# Mutations in a minibinder against Coccinia grandis lectin

The target was the lectin from Coccinia grandis.

Target sequence: LNQEKLSSTHFLLFPRAATLTWSDDTRYWSWNPVDFCGYQLEEAQLSRVSWFDCRWTVNTTDLKTNVWYNVFLKVQMGSGASGWNTPLNLELEMPNGSKQASQVVLNDRPRDVWFKLQMGNLMVSDSETCGALRMSLYNHQTNWKMGATLGPLALEA

Starting binder sequence: MELEYVTEEQIEKIKEILKKKKGADNAEVLQESKKKDYIVVLAKVGDKIYMHKIDKKTFEIDPGKRLN

In silico complex, binder last:
Amino acid sequence: LNQEKLSSTHFLLFPRAATLTWSDDTRYWSWNPVDFCGYQLEEAQLSRVSWFDCRWTVNTTDLKTNVWYNVFLKVQMGSGASGWNTPLNLELEMPNGSKQASQVVLNDRPRDVWFKLQMGNLMVSDSETCGALRMSLYNHQTNWKMGATLGPLALEA
Amino acid sequence: MELEYVTEEQIEKIKEILKKKKGADNAEVLQESKKKDYIVVLAKVGDKIYMHKIDKKTFEIDPGKRLN
């Protein structure tokens, strides 16, 4: 598993923990090793895809109850990044099916610096919040998307 | 490690299979990946986007999934 629990209130998922469409084909995605607190983990570097789709599932039993988590993904746009002029969809779906959804356009983001994409927030408090938490990042427009790097998804209290 | 690529001949064959299966005049392969036993294709046929698995040996196509 490419997930790390840094503390009782910080939980990281590196891209190997995601379902990342096309990620086993090096023409589309490559994997950059990173050293994180002595662990050898990986970032996902996009060469190019038309169908951009990345999904994480976390069971809320891994999270503390009655604590608000902020959920964000770290992303870097490389100097050659292109194709991001259409909206990128961000979704956070609670176990009961309720969904926080937003869109962002990345084409004008600064290059070669990490930034955070806010996915939503949540608290595990009852049976309706117990179960599979699903987070999604996707753009299914048919144009090619190029040059982004996905770092960790964080659930941070 | 060296990737096994889908050839241009295979792509053209897949386009013909898709046109026949969908009853369409045109098909476009947007992305593909060659797996151990099958080829995964993302295809546009008219205004519709599909994901299909195609057997590498027989070229039998699965029912697929419409994505839009």

All structures and effects described here came from a computer model's assessment of the interface, and none was measured.

1. Binder mutations Glu12Lys, in the helix, and Gln31Pro, in the first strand, were predicted to impair binding. Neither this variant nor the starting design could be placed reliably on the target, so contacts offered no explanation.

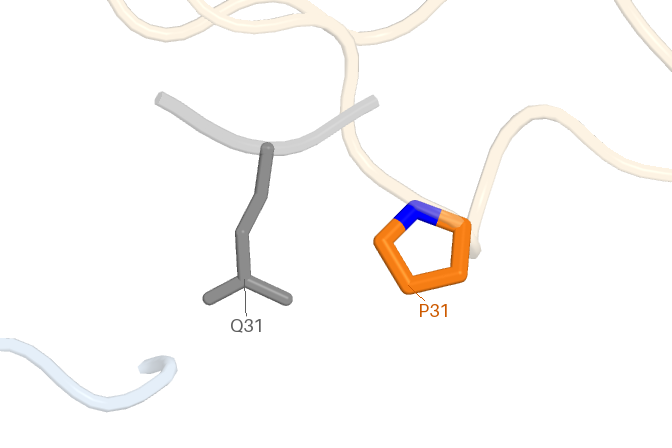
Gln31Pro, with the old binder overlaid on the new pose, the old side chain gray and the new one orange; target residues, otherwise blue, are too distant to appear. Here and below, any dashes link polar atoms that lie close in one sampled model; the text goes by what most predictions agree on, which may be fewer bonds.

2. With Leu30Ile, Val40Glu and Ala43Gly, the modelled interaction became stronger, making this the best design so far. A defined pose emerged: Ile30, in the first strand, rested against target Thr142, while Glu40, in the second, packed against and hydrogen-bonded to target Trp22. Unlike valine, glutamate can accept a hydrogen bond from the indole NH, which may have helped. Gly43 had no lasting contact, and no mutation was tested alone.

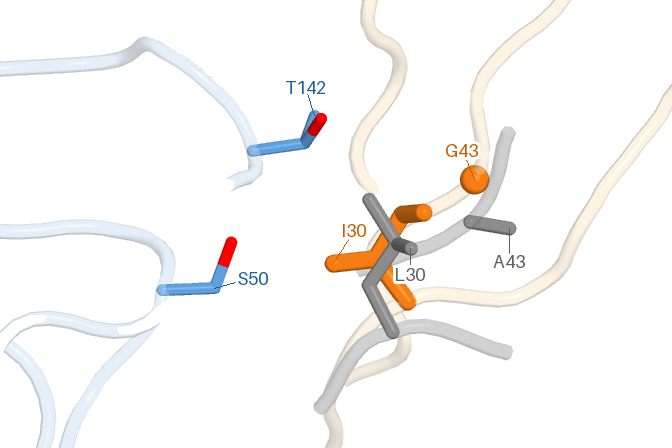
Leu30Ile and Ala43Gly with target Ser50 and Thr142.

3. The variant carrying Ile17Val, Leu42Ile and Ile49Leu was predicted to bind far worse. Leu42 had lain against target Trp22 and Trp51, and third-strand Ile49 against target Trp51, while helix residue Ile17 had no stable contact. The pose became uncertain, a change that these conservative substitutions did not readily explain.

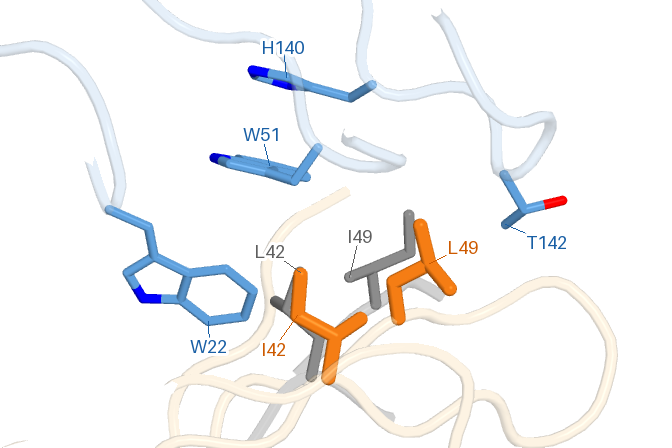
Leu42Ile and Ile49Leu with target Trp22, Trp51, His140 and Thr142.

4. Glu4Pro, Lys22Tyr, Glu40Ala and Val45Ile together weakened the modelled interaction. Of the old residues, only Glu4, against target Arg27, and Glu40 had made consistent contacts. Alanine cannot retain the side-chain hydrogen bond to target Trp22, one possible reason why no reliable pose remained.

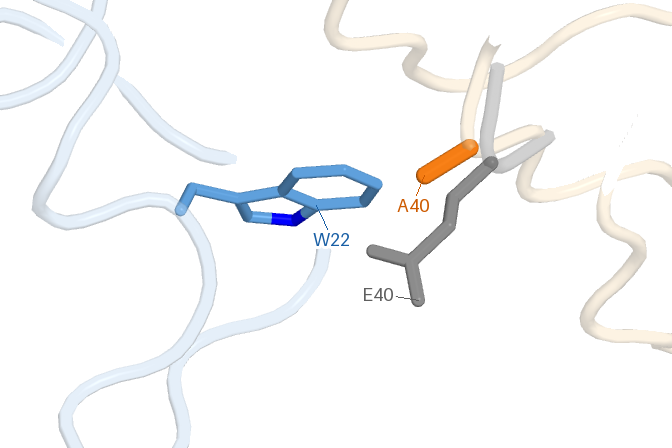
Glu40Ala with target Trp22.

5. Lys13Arg and Lys36Glu were predicted to be neutral and were not retained. Neither position, in the helix and a loop respectively, engaged the target before or after. Elsewhere, binder Ser33 gained contact with target Asp25, and binder Glu4 lost contact with target Arg27.

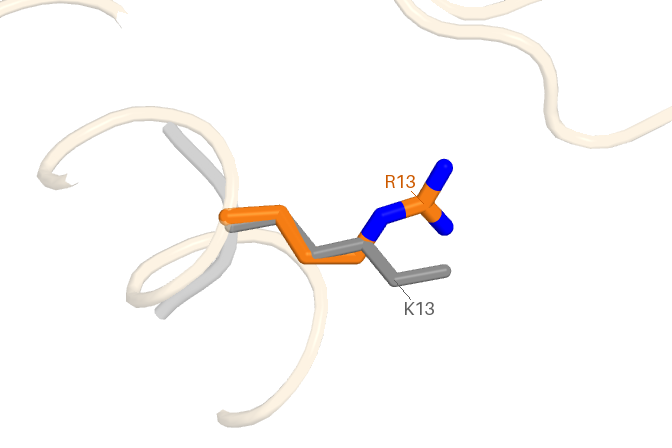
Lys13Arg, with no target residue near enough to draw.

6. Combining Glu4Pro, Lys22Tyr, Asp37Lys and Glu40Ala was predicted to be strongly deleterious. The pose was unresolved, as in variant 4, which shared three of these mutations. Loop residue Asp37 had no persistent contact to lose. Removing the bond from Glu40 to target Trp22 was again a plausible cause, though inseparable from the other changes.

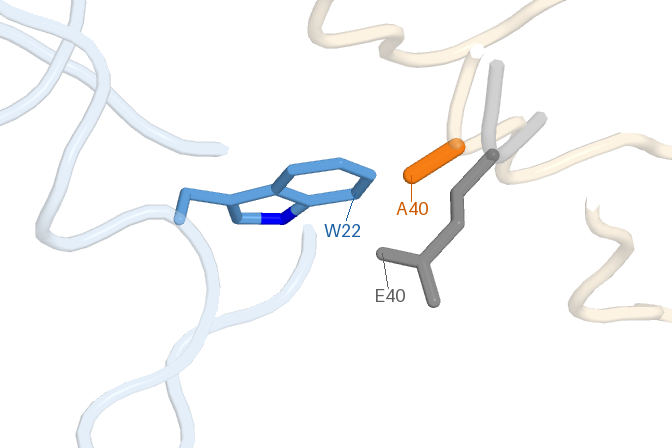
Glu40Ala beside target Trp22.

7. Glu8Pro, Ile17Val and Lys36Glu left predicted binding about the same and were not kept. None of these positions made sustained target contact. Binder Glu4 gained hydrogen bonds to target Thr26 and Arg27, perhaps offsetting the lost packing of binder Met1 against target Arg48 and Trp144.

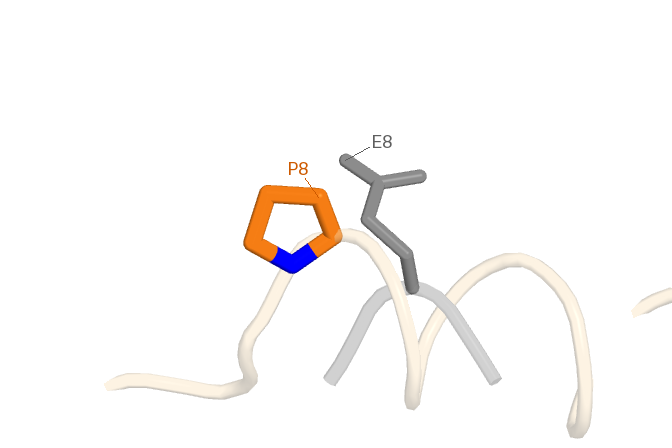
Glu8Pro, with the old binder overlaid on the new pose and no target residue in range.

8. The modelled interaction was essentially unchanged by Glu8Pro, Ile17Val and Leu42Ile, so variant 2 remained the best design so far. Ile42 met target Trp22 and Trp51 as leucine had, suggesting that either aliphatic side chain could suit these rings. Binder Met1 and Glu4 lost their contacts, while Leu3 reached target Asp25.

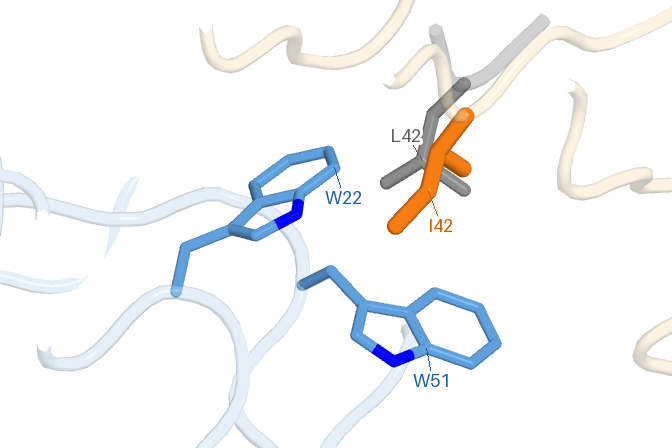
Leu42Ile with target Trp22 and Trp51.

9. A variant with Lys13Arg, Leu42Ile and Ile49Leu was expected to be a weaker binder. Ile42 kept only target Trp22, and Leu49 moved from target Trp51 to Thr142. Binder Ile30 lost its contact, and Gln31 lost packing with target Ser50 and a hydrogen bond to the target Trp51 backbone. This retreat from target Trp51 may have outweighed new contacts by binder Glu2, Ser33 and Asn68.

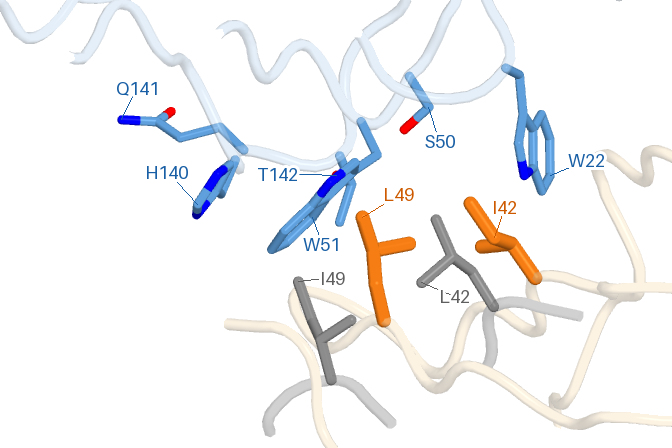
Ile49Leu and Leu42Ile with target Trp22, Ser50, Trp51 and His140 to Thr142.

10. Lys22Tyr, Leu42Ile and Val45Ile were predicted to impair binding slightly. Ile42 still touched both target Trp22 and Trp51, and the other two positions made no regular contact. The small decline might reflect lost packing by binder Met1 and Glu4, although variant 8 had tolerated the same losses.

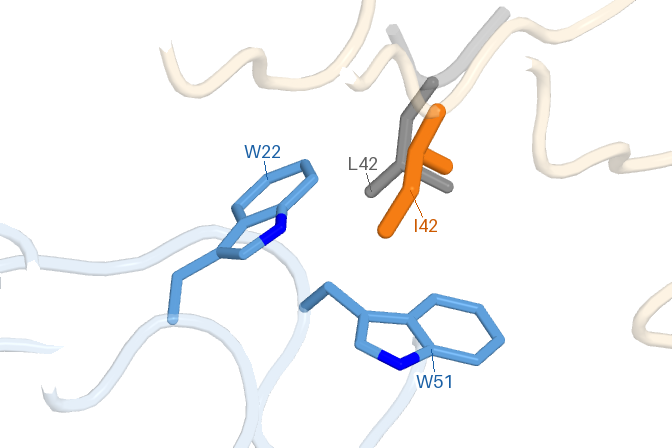
Leu42Ile beside target Trp22 and Trp51.

11. The modelled interaction became much weaker with Lys20Glu, Ile30Leu and Gln31Asp. Gln31 had nestled among target Trp22, Tyr28, Val49, Ser50 and Trp144, hydrogen-bonding to the target backbone at Ser50 and Trp51. Aspartate is shorter, charged and lacks the amide donor, which could explain the loss of a defined pose. Reshaping position 30 beside target Thr142 may also have mattered, whereas helix residue Lys20 had no stable contact.

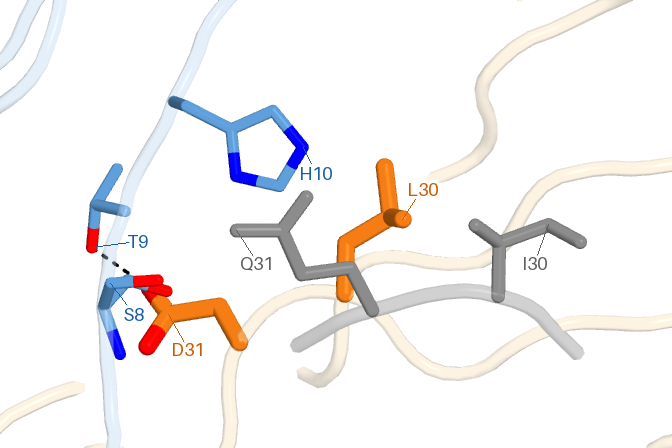
Gln31Asp and Ile30Leu with target Ser8, Thr9 and His10, the old binder overlaid on the new pose.

12. The variant carrying Lys22Tyr, Lys36Glu, Leu42Ile and Ile49Leu was predicted to bind better and became the best design so far. Ile42 preserved packing with target Trp22 and Trp51, and Leu49 with target Trp51. Tyr22 and Glu36 made no lasting contacts, and binder Met1 and Glu4 lost theirs. Contacts did not explain the gain. Because the same mutations at 42 and 49 fared poorly in variants 3 and 9, their effect appeared to depend on context.

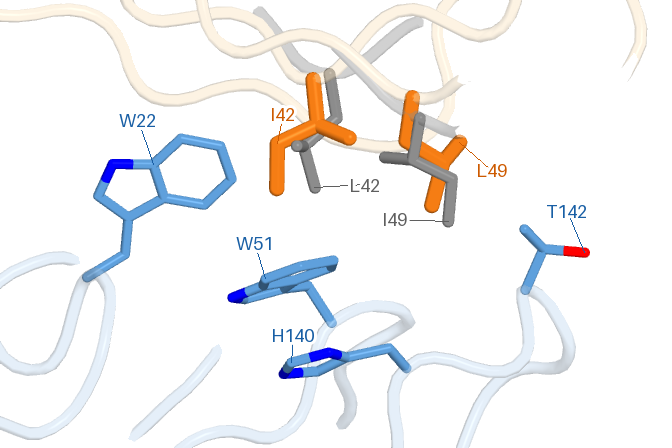
Leu42Ile and Ile49Leu beside target Trp22, Trp51, His140 and Thr142.

13. Gln31Thr and Glu32Met were predicted to impair binding severely. First-strand Glu32 had formed backbone hydrogen bonds to target Arg27 and Tyr28, plus a salt bridge with that arginine. Methionine lacks the charge, and threonine probably cannot reach the target backbone as Gln31 did. Either change could account for the absence of a dependable pose.

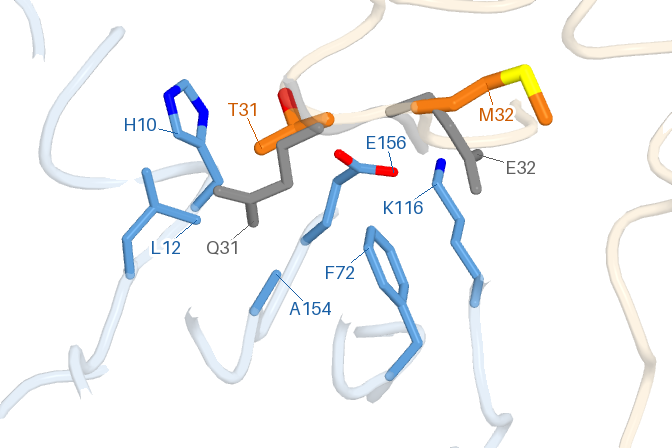
Gln31Thr and Glu32Met with target residues including His10, Leu12 and Phe72, the old binder overlaid on the new pose.

14. With Gln31Asp, Glu32Asp and Glu40His, the design was expected to be a far weaker binder. It could no longer be positioned reliably. Polar links to the target's Ser50 and Trp51 backbone, Arg27 and Trp22 were all put at risk together, so no single mutation could be blamed.

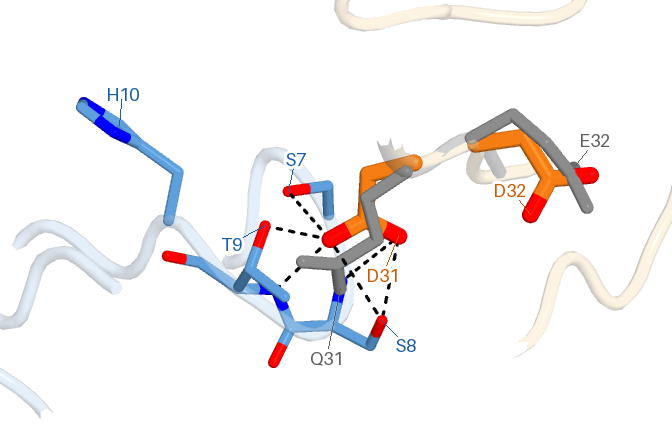
Gln31Asp and Glu32Asp with target Ser7 to His10, the old binder overlaid on the new pose.

15. Glu32Val and Leu67Gln greatly weakened the modelled interaction. Valine cannot form a salt bridge with target Arg27, and glutamine placed a polar group where loop residue Leu67 had leaned on target Trp51. Both may have contributed to the uncertain pose.

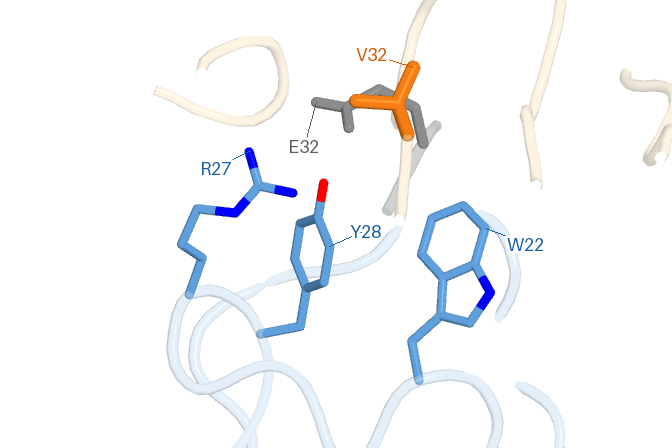
Glu32Val with target Trp22, Arg27 and Tyr28.

16. Ile30Leu, Glu36Lys, Ile42Leu and Gly43Ala, all reversions to starting residues, were predicted to be deleterious. Leu30 still touched target Thr142, but Leu42 kept only target Trp51, and positions 36 and 43 remained unengaged. Binder Glu32 also approached the like-charged target Asp25. That repulsion and the lost packing with target Trp22 may have outweighed a new contact between binder Met51 and target Trp51.

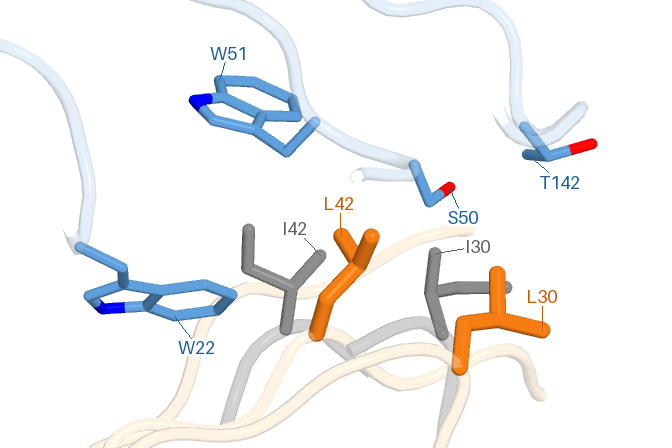
Ile42Leu and Ile30Leu with target Trp22, Ser50, Trp51 and Thr142.

17. Gln10Glu and Lys13Arg were predicted to improve binding and were carried into the best design so far. Neither helix position engaged the target before or after, so contacts gave no explanation. Glutamate and arginine three residues apart can stabilize a helix, but such a role here was conjecture.

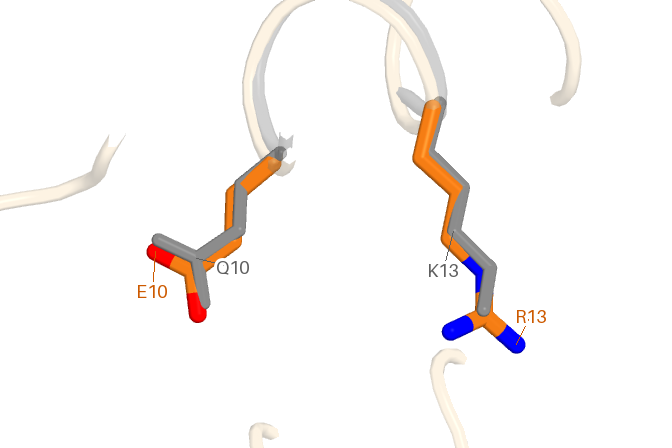
Gln10Glu and Lys13Arg, with no target residue near enough to draw.

18. A variant with Glu32Asp and Ser33Asn was predicted to bind much worse. No clear pose survived. Aspartate keeps the charge but may be too short to pair well with target Arg27. Ser33 had touched target Trp22 and hydrogen-bonded to target Asp25, a setting that the larger asparagine might not fit.

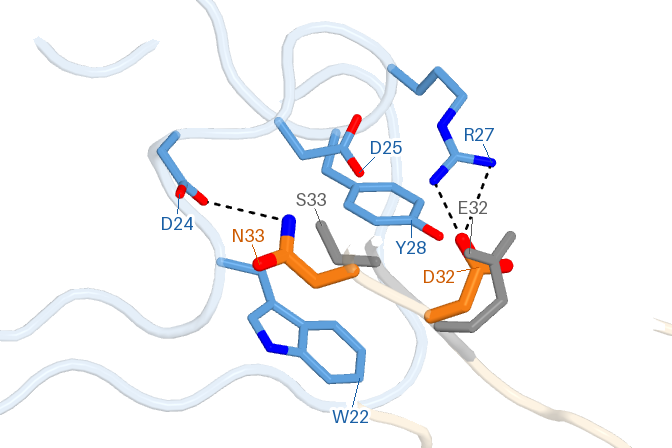
Glu32Asp and Ser33Asn with target Trp22, Asp24, Asp25, Arg27 and Tyr28.

19. Glu32His and Lys35His made the modelled interaction far weaker. Glu32 and loop residue Lys35 had formed salt bridges with target Arg27 and Asp24, respectively. Histidine, mostly uncharged at neutral pH, would replace either poorly, which may explain why the binder had no well-defined placement.

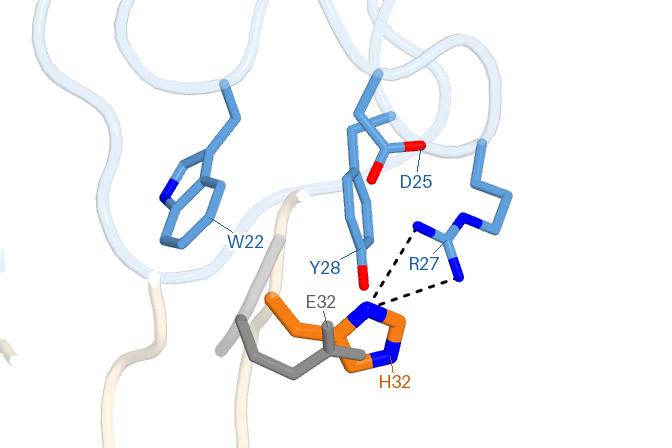
Glu32His with target Trp22, Asp25, Arg27 and Tyr28.

The best design overall was variant 17, which also carried the mutations of variants 2 and 12. It was predicted to bind far better than the starting design, with moderate confidence in its modelled interface.

Final binder sequence: MELEYVTEEEIERIKEILKKKYGADNAEVIQESKKEDYIEVIGKVGDKLYMHKIDKKTFEIDPGKRLN

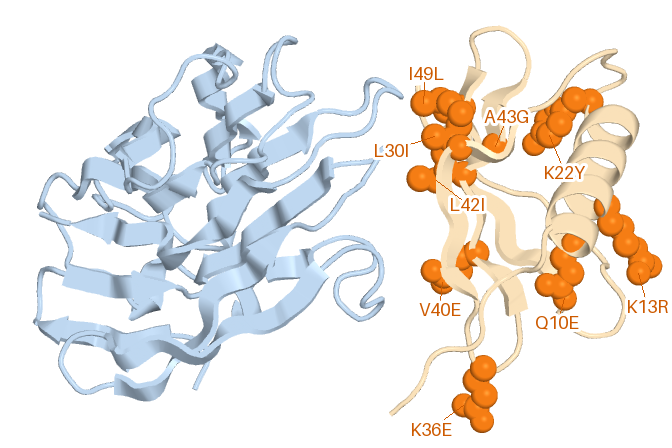
The final complex, with the target pale blue, the binder pale orange and side chains that differ from the start as orange spheres.

The predictions favored a binder that met the target's tryptophan-rich loops with aliphatic packing and well-placed polar groups. On the first strand, they favored glutamine at 31 to bond with the target backbone at Ser50 and Trp51, glutamate at 32 to pair with target Arg27, and a small serine at 33 beside target Asp25. A positive Lys35 complemented target Asp24, and Glu40 supplied a hydrogen-bond acceptor for target Trp22. Hydrophobic binder residues Ile30, Ile42, Leu49, Met51 and Leu67 together covered target Trp22, Trp51 and Thr142, with the choice of leucine or isoleucine at 42 and 49 depending on the surrounding sequence. Contacts from binder Met1 and Glu4 appeared dispensable.

The predictions disfavored shortening Gln31, shortening or neutralizing Glu32, and replacing Glu40. On the evidence of one variant each, they also disfavored enlarging Ser33, neutralizing Lys35 and making Leu67 polar. Every variant combined mutations, so these preferences for individual positions remained inferences.